Student: The target is the transcription regulator ArsR: MSNQERSAPERDDRTGDCRPGLLTAPLDEAHAADLARTFKALGDPVRLRLLSLIASRAGGEVCVCELTPAFTLSQPTISHHLRLLRQAGLIDRERRGTWVYYRAQPPALDRLAAFLTATPHPTTTV
The starting minibinder is: MSIKEILERLFALYVKKFDRVWALKKEAKANGDKKAADIYDRILDKYEEIVFYYNMELAKYAD

Computed backbone of the complex, before any changes:
Amino acid sequence: MSNQERSAPERDDRTGDCRPGLLTAPLDEAHAADLARTFKALGDPVRLRLLSLIASRAGGEVCVCELTPAFTLSQPTISHHLRLLRQAGLIDRERRGTWVYYRAQPPALDRLAAFLTATPHPTTTV
Amino acid sequence: MSIKEILERLFALYVKKFDRVWALKKEAKANGDKKAADIYDRILDKYEEIVFYYNMELAKYAD
Repeated sequence: MSNQERSAPERDDRTGDCRPGLLTAPLDEAHAADLARTFKALGDPVRLRLLSLIASRAGGEVCVCELTPAFTLSQPTISHHLRLLRQAGLIDRERRGTWVYYRAQPPALDRLAAFLTATPHPTTTV
Repeated sequence: MSIKEILERLFALYVKKFDRVWALKKEAKANGDKKAADIYDRILDKYEEIVFYYNMELAKYAD
């Protein structure tokens, strides 16, 4: 079995905010609490589907009238799920004309993705 | 007055209520009043549910 003593290709650990990922540093209480609230909001199949429908829509906005036909759930149940997603900062709402539109919040999604990415610090080369 | 017309009037009423509370929430956030903004946000959840309900009921009356 051969070894290369030298480095693997350098990994870029500079993603703009230097925030530690799951595998790079222990979380403090405040960050753990924030992340836990976000993961609780995502820990439901209906909410995952709602987020996916909103986030994948070309144009970046979805009228609430387009969301409800995708489900066989009551109006209050859909509204409850949307509120939980909004309170977690994953989506926002805006009234446009007589309808409310929903939009995913990319900074919140990007923070989750960055946190879950295993990004070791680069080892010193030569 | 028909059922549809009643629903249309209630829908318009709650859209107007929603818009007024929306403006109050934005003012509270701009003033840093987190407690008031949170109260308004919860009121908006209820108004959105009501507006959503009337929209769905009105959709049953084909144009």
All structures and binding changes here are predictions, and none comes from a measurement.

What happens when Ala30 goes to Lys in the binder's first helix?

Tutor: Computed binding stays about level, so the starting design stands. Neither side chain makes steady contact with the target.

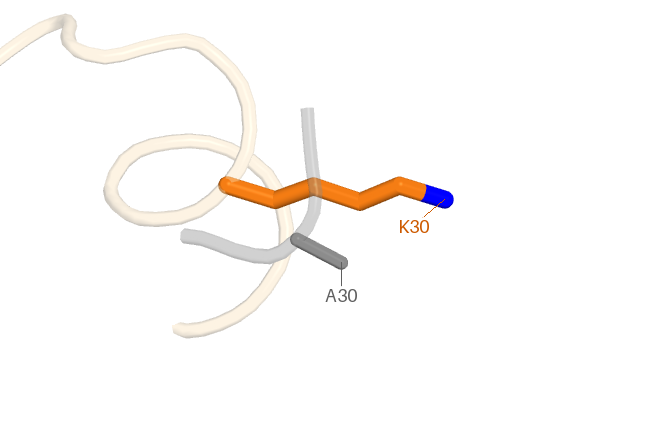
Ala30 to Lys, old side chain gray and new orange, with no target residue (blue in other close-ups) near enough to draw. Only one of the repeated predictions is pictured each time, with dashes for its possible hydrogen bonds; some don't hold up in repeat predictions, and the text doesn't count them.

Student: And Asp45 to Glu, in the second helix?

Tutor: That swap is expected to hurt. Asp45 forms salt bridges with the target's Arg83, Arg86 and Arg93. Glu keeps the charge, so its extra length may fit poorly, but the variant cannot be placed reliably.

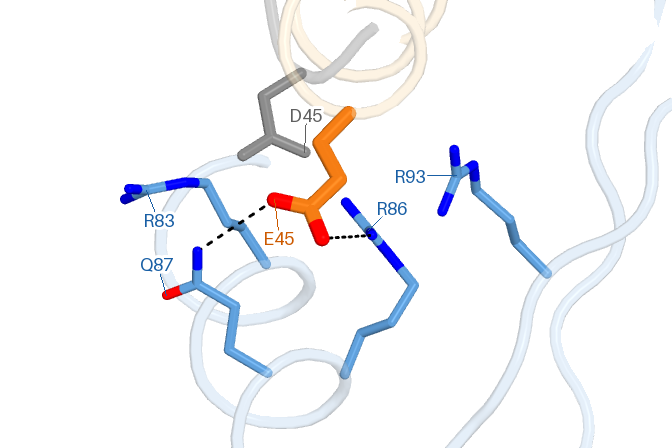
Asp45 to Glu, with target Arg83, Arg86 and Arg93.

Student: What about Asp19 to Leu, in the first helix?

Tutor: It scores below the start. Asp19 pairs with the target's Arg95, and Leu has no charge to offer. Losing that salt bridge is the likely cause, though the new pose is uncertain.

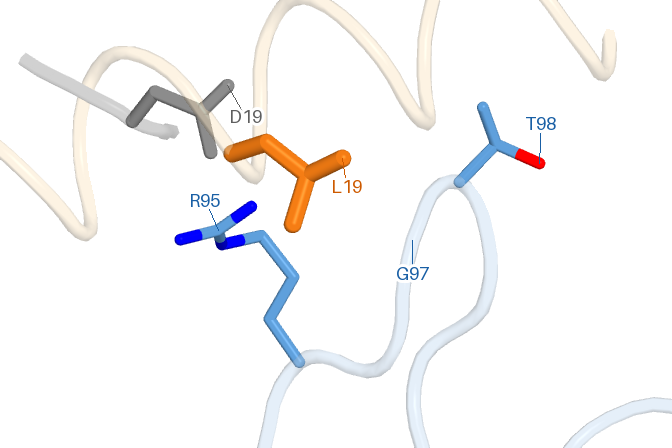
Asp19 to Leu, near target Arg95, Gly97 and Thr98.

Student: How does Phe52 to Tyr fare, in the second helix?

Tutor: The modelled interaction gets stronger, making this the best design so far. Tyr keeps the ring's packing against the target's Val64, Thr68 and Gln75 and also reaches Trp99. That wider coverage may explain the gain, although contacts shift elsewhere too.

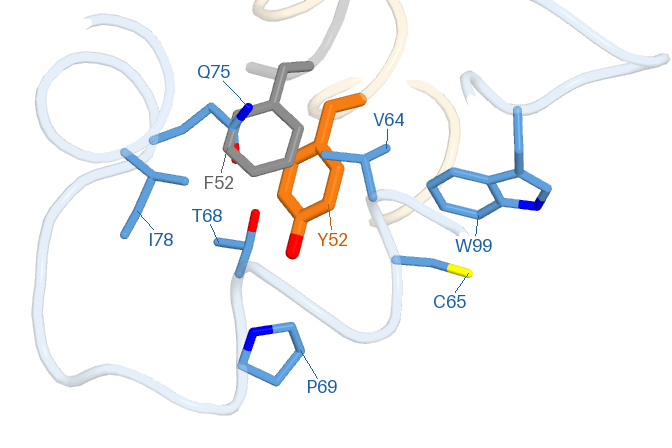
Phe52 to Tyr, among target Val64, Thr68, Gln75 and Trp99.

Student: With Tyr52 in place, what does Asn55 to Thr do?

Tutor: Computed binding goes down. Both residues rest against the target's Trp99, but only Asn hydrogen-bonds to the backbone of its Thr98. Thr is probably too short to reach.

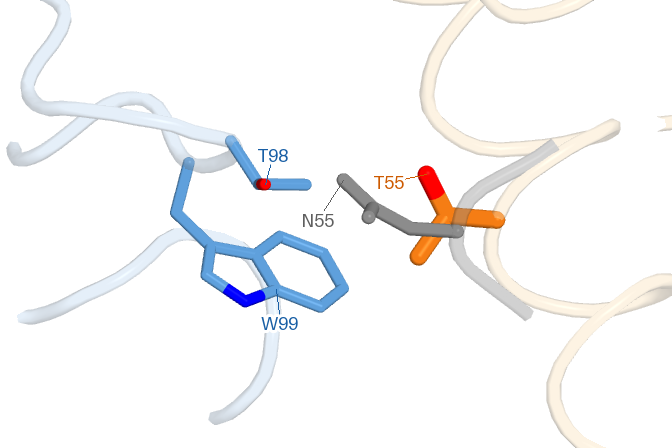
Asn55 to Thr, beside target Thr98 and Trp99.

Student: And Glu48 to Leu, midway along the second helix?

Tutor: It scores far below the best design so far. Glu48 makes a salt bridge to the target's Arg93, lies against Val100 and Tyr102, and hydrogen-bonds to that tyrosine. Leu could supply neither polar interaction, a plausible reason for the drop, but no dependable pose emerges.

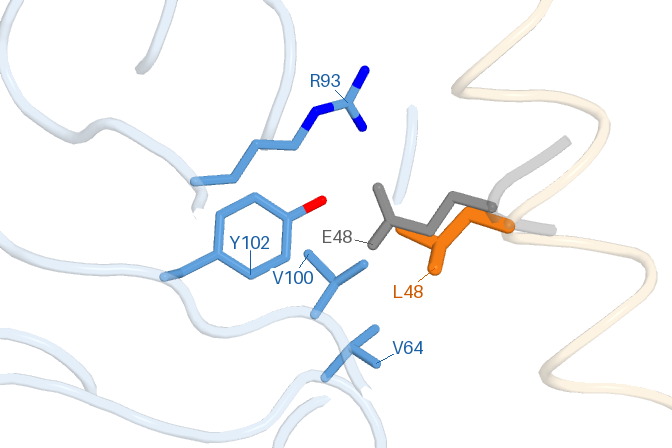
Glu48 to Leu, with target Arg93, Val100 and Tyr102.

Student: What comes of Asp41 to Gln, earlier in that helix?

Tutor: It is predicted to diminish binding sharply. Asp41 has salt bridges to the target's Arg83, Arg86 and Arg93, plus backbone hydrogen bonds with Arg83 and Arg93. A neutral amide presumably suits this positive cluster poorly, though how the variant would sit is unclear.

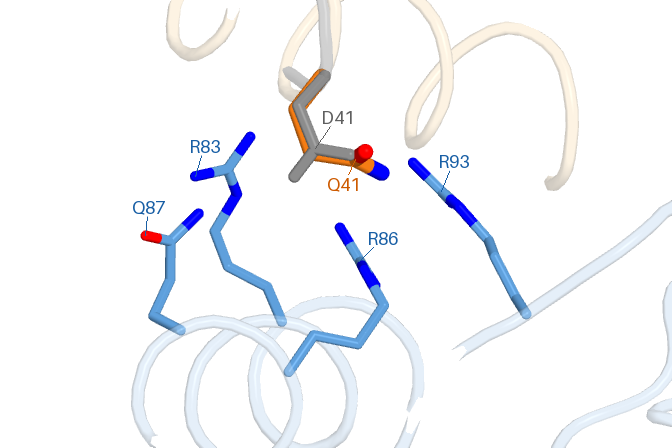
Asp41 to Gln, laid onto the earlier design's pose, with target Arg83, Arg86 and Arg93.

Student: How about Glu49 to Ile?

Tutor: This is expected to help, and it is carried forward. Ile covers the target's Gln75, Pro76 and Ser79 as Glu did, while giving up a hydrogen bond to Ser79. This uncharged patch seems to prefer a neutral, branched side chain to a carboxylate, which is costly to pull out of water.

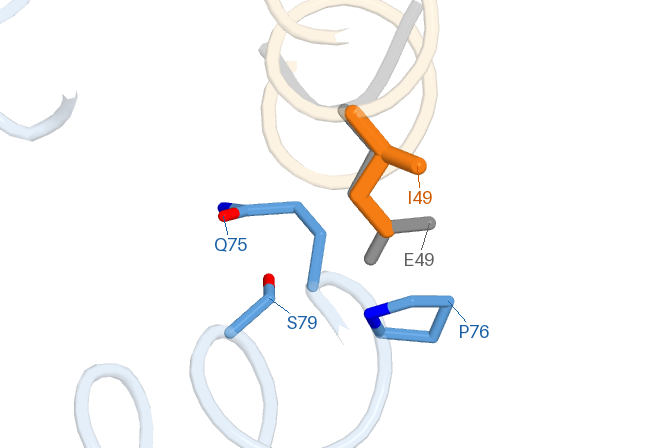
Glu49 to Ile, against target Gln75, Pro76 and Ser79.

Student: What does the round with Asp45 to Thr show?

Tutor: The modelled interaction gets much weaker. Thr touches the target's Ser79 and hydrogen-bonds to Arg86, but the salt bridges to Arg83, Arg86 and Arg93 vanish. Together with the Glu result, this suggests that both the charge and the short reach of Asp matter.

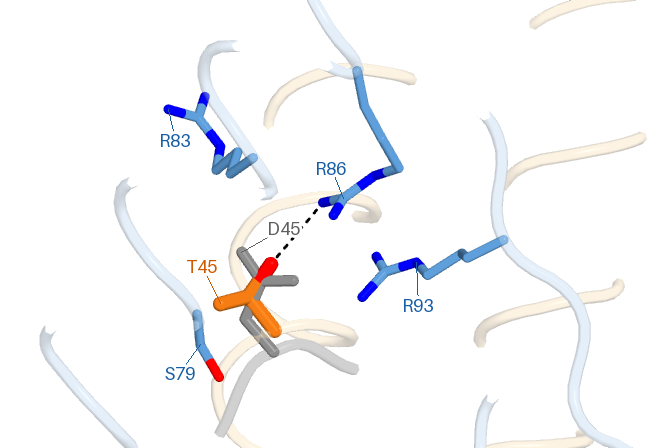
Asp45 to Thr, with target Ser79, Arg83, Arg86 and Arg93.

Student: And Asp19 to Trp?

Tutor: Computed binding falls. The ring lies against the target's Arg95 and Val100, but the salt bridge to Arg95 goes, and the binder's Phe11 and Phe18 lose their contacts with target Thr98 and Arg95, respectively. As with Leu, nonpolar surface apparently cannot replace the charge.

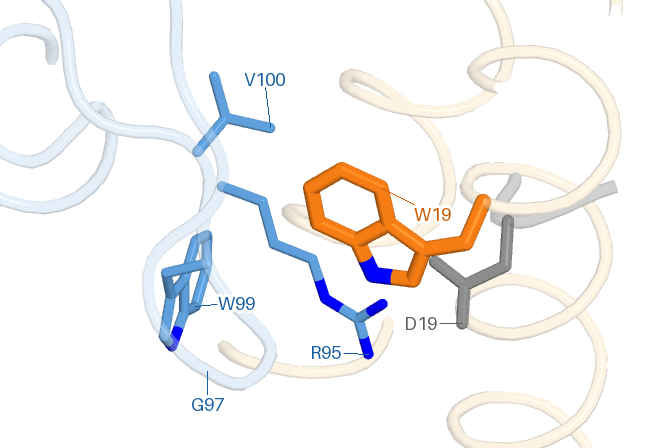
Asp19 to Trp, near target Arg95 and Val100.

Student: What about Phe11 to Ile, in the first helix?

Tutor: It is predicted to boost binding greatly, and joins Tyr52 and Ile49 in the best design so far. Either residue sits against the target's Thr98, so the local contact doesn't explain the gain. Elsewhere, binder Val15 now meets target Arg95, while binder Tyr53 gains packing on target Pro76 and a hydrogen bond to the Gln75 backbone. Perhaps the smaller side chain lets both helices settle better.

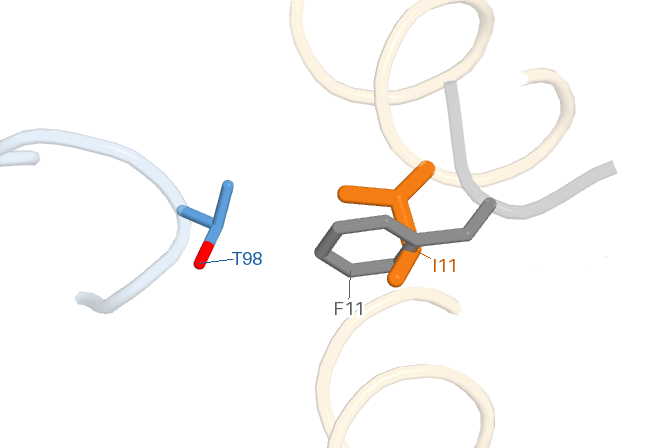
Phe11 to Ile, beside target Thr98.

Student: How does Lys25 to Gln do, further along that helix?

Tutor: It scores about the same, so Lys stays. Lys25 sits near the like charges of the target's Arg86 and Arg93, whereas Gln has no lasting contact. Any repulsion may be small, since a flexible lysine can turn toward water.

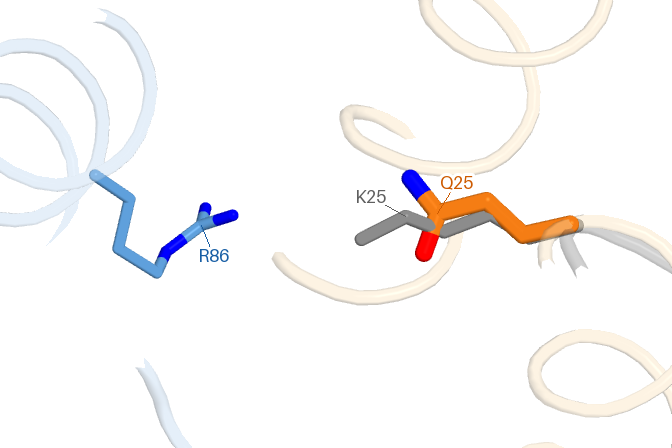
Lys25 to Gln, near target Arg86.

Student: And Ile49 to Thr?

Tutor: Predicted binding hardly moves, and Ile is kept. Thr still meets the target's Gln75 and Pro76, though no longer Ser79. The earlier gain here may therefore owe more to shedding Glu, or to the branched shape Ile and Thr share, than to greasiness.

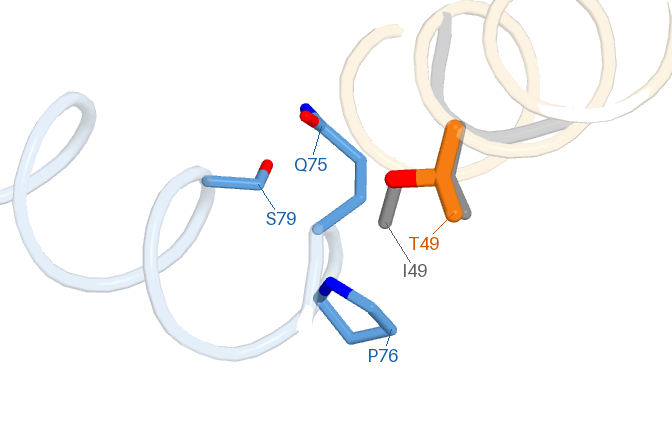
Ile49 to Thr, with target Gln75, Pro76 and Ser79.

Student: What follows from Trp22 to Phe, in the first helix?

Tutor: The modelled interaction is essentially unchanged, and Trp remains. Trp leans on the target's Arg93 while Phe only grazes it, so that packing seems to contribute little.

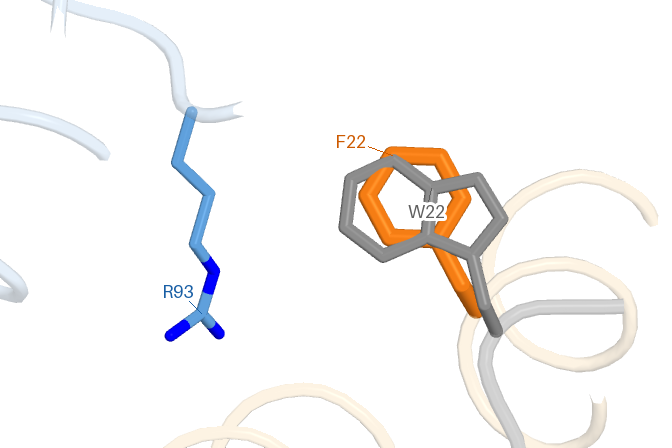
Trp22 to Phe, beside target Arg93.

Student: How about Glu48 to Tyr?

Tutor: Computed binding goes down steeply. Tyr contacts the target's Val64 and Val100 but forfeits the salt bridge to Arg93 and the hydrogen bond to Tyr102. Leu fares similarly, which points to those polar interactions as the value of Glu48.

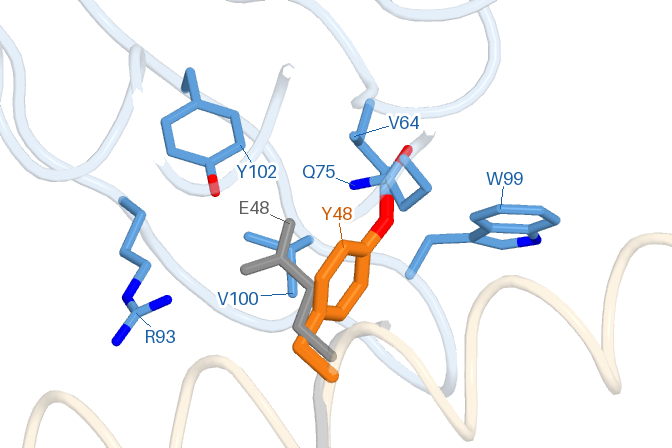
Glu48 to Tyr, among target Val64, Arg93, Val100 and Tyr102.

Student: And Tyr53 to Phe, in the second helix?

Tutor: It scores roughly level with the best design so far and isn't adopted. The ring still covers the target's Gln75 and Pro76, so the lost hydrogen bond to the Gln75 backbone looks dispensable.

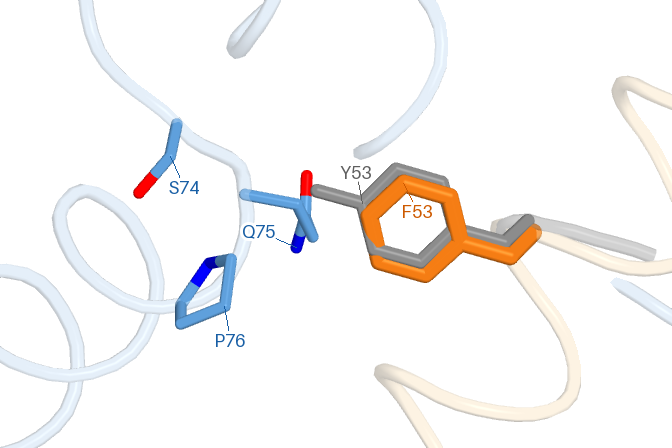
Tyr53 to Phe, against target Gln75 and Pro76.

Student: What does Asp19 to Leu do on the current design?

Tutor: It is again expected to hurt. Leu scarcely reaches the target's Arg95, consistent with the salt bridge being what counts here. Hydrogen bonds from binder Asp41 to target Arg93 and from binder Asn55 to target Thr98 also drop out.

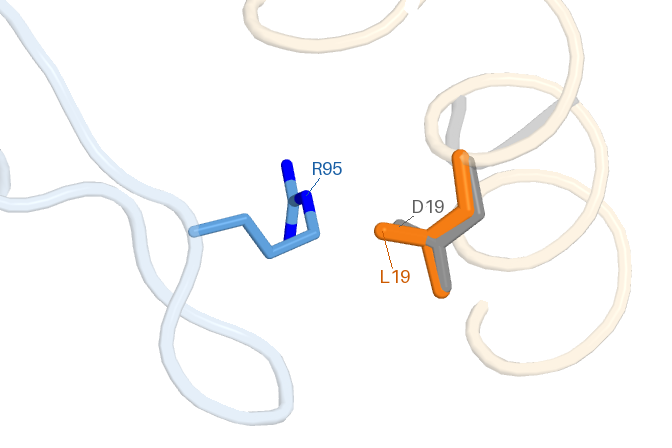
Asp19 to Leu, beside target Arg95.

Student: Which design is best overall?

Tutor: The one combining Phe52 to Tyr, Glu49 to Ile and Phe11 to Ile. It scores far above the start, and its interface is predicted with confidence.

Its sequence is: MSIKEILERLIALYVKKFDRVWALKKEAKANGDKKAADIYDRILDKYEIIVYYYNMELAKYAD

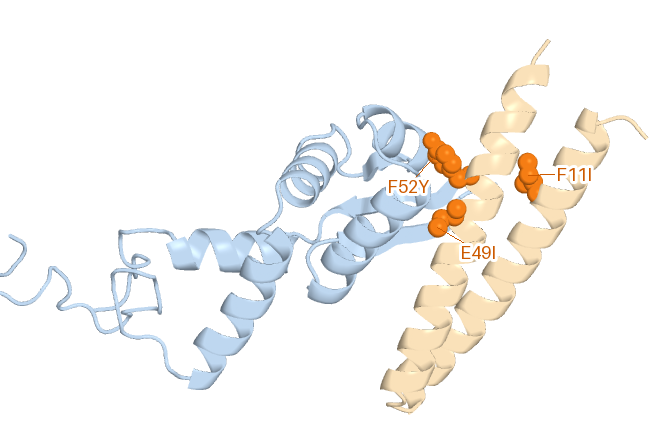
The final complex, with the target pale blue, the binder pale orange and side chains that differ from the start as orange spheres.

Student: So what does this target want from a binder?

Tutor: The predictions favor acidic side chains facing its arginines. The binder's Asp41, Asp45 and Glu48 engage the target's cluster of Arg83, Arg86 and Arg93, and binder Asp19 pairs with target Arg95. Around these, they favor Ile over Phe at binder position 11, a neutral branched residue such as Ile or Thr at 49, Tyr at 52, and Asn at 55 to reach the target's backbone. Either ring tried serves at 22 and 53, and the swaps at 25 and 30 make little difference.

They argue against lengthening Asp45, against placing Glu at 49 on the uncharged patch, and above all against trading an arginine-facing acid for a neutral residue, even one that brings new packing.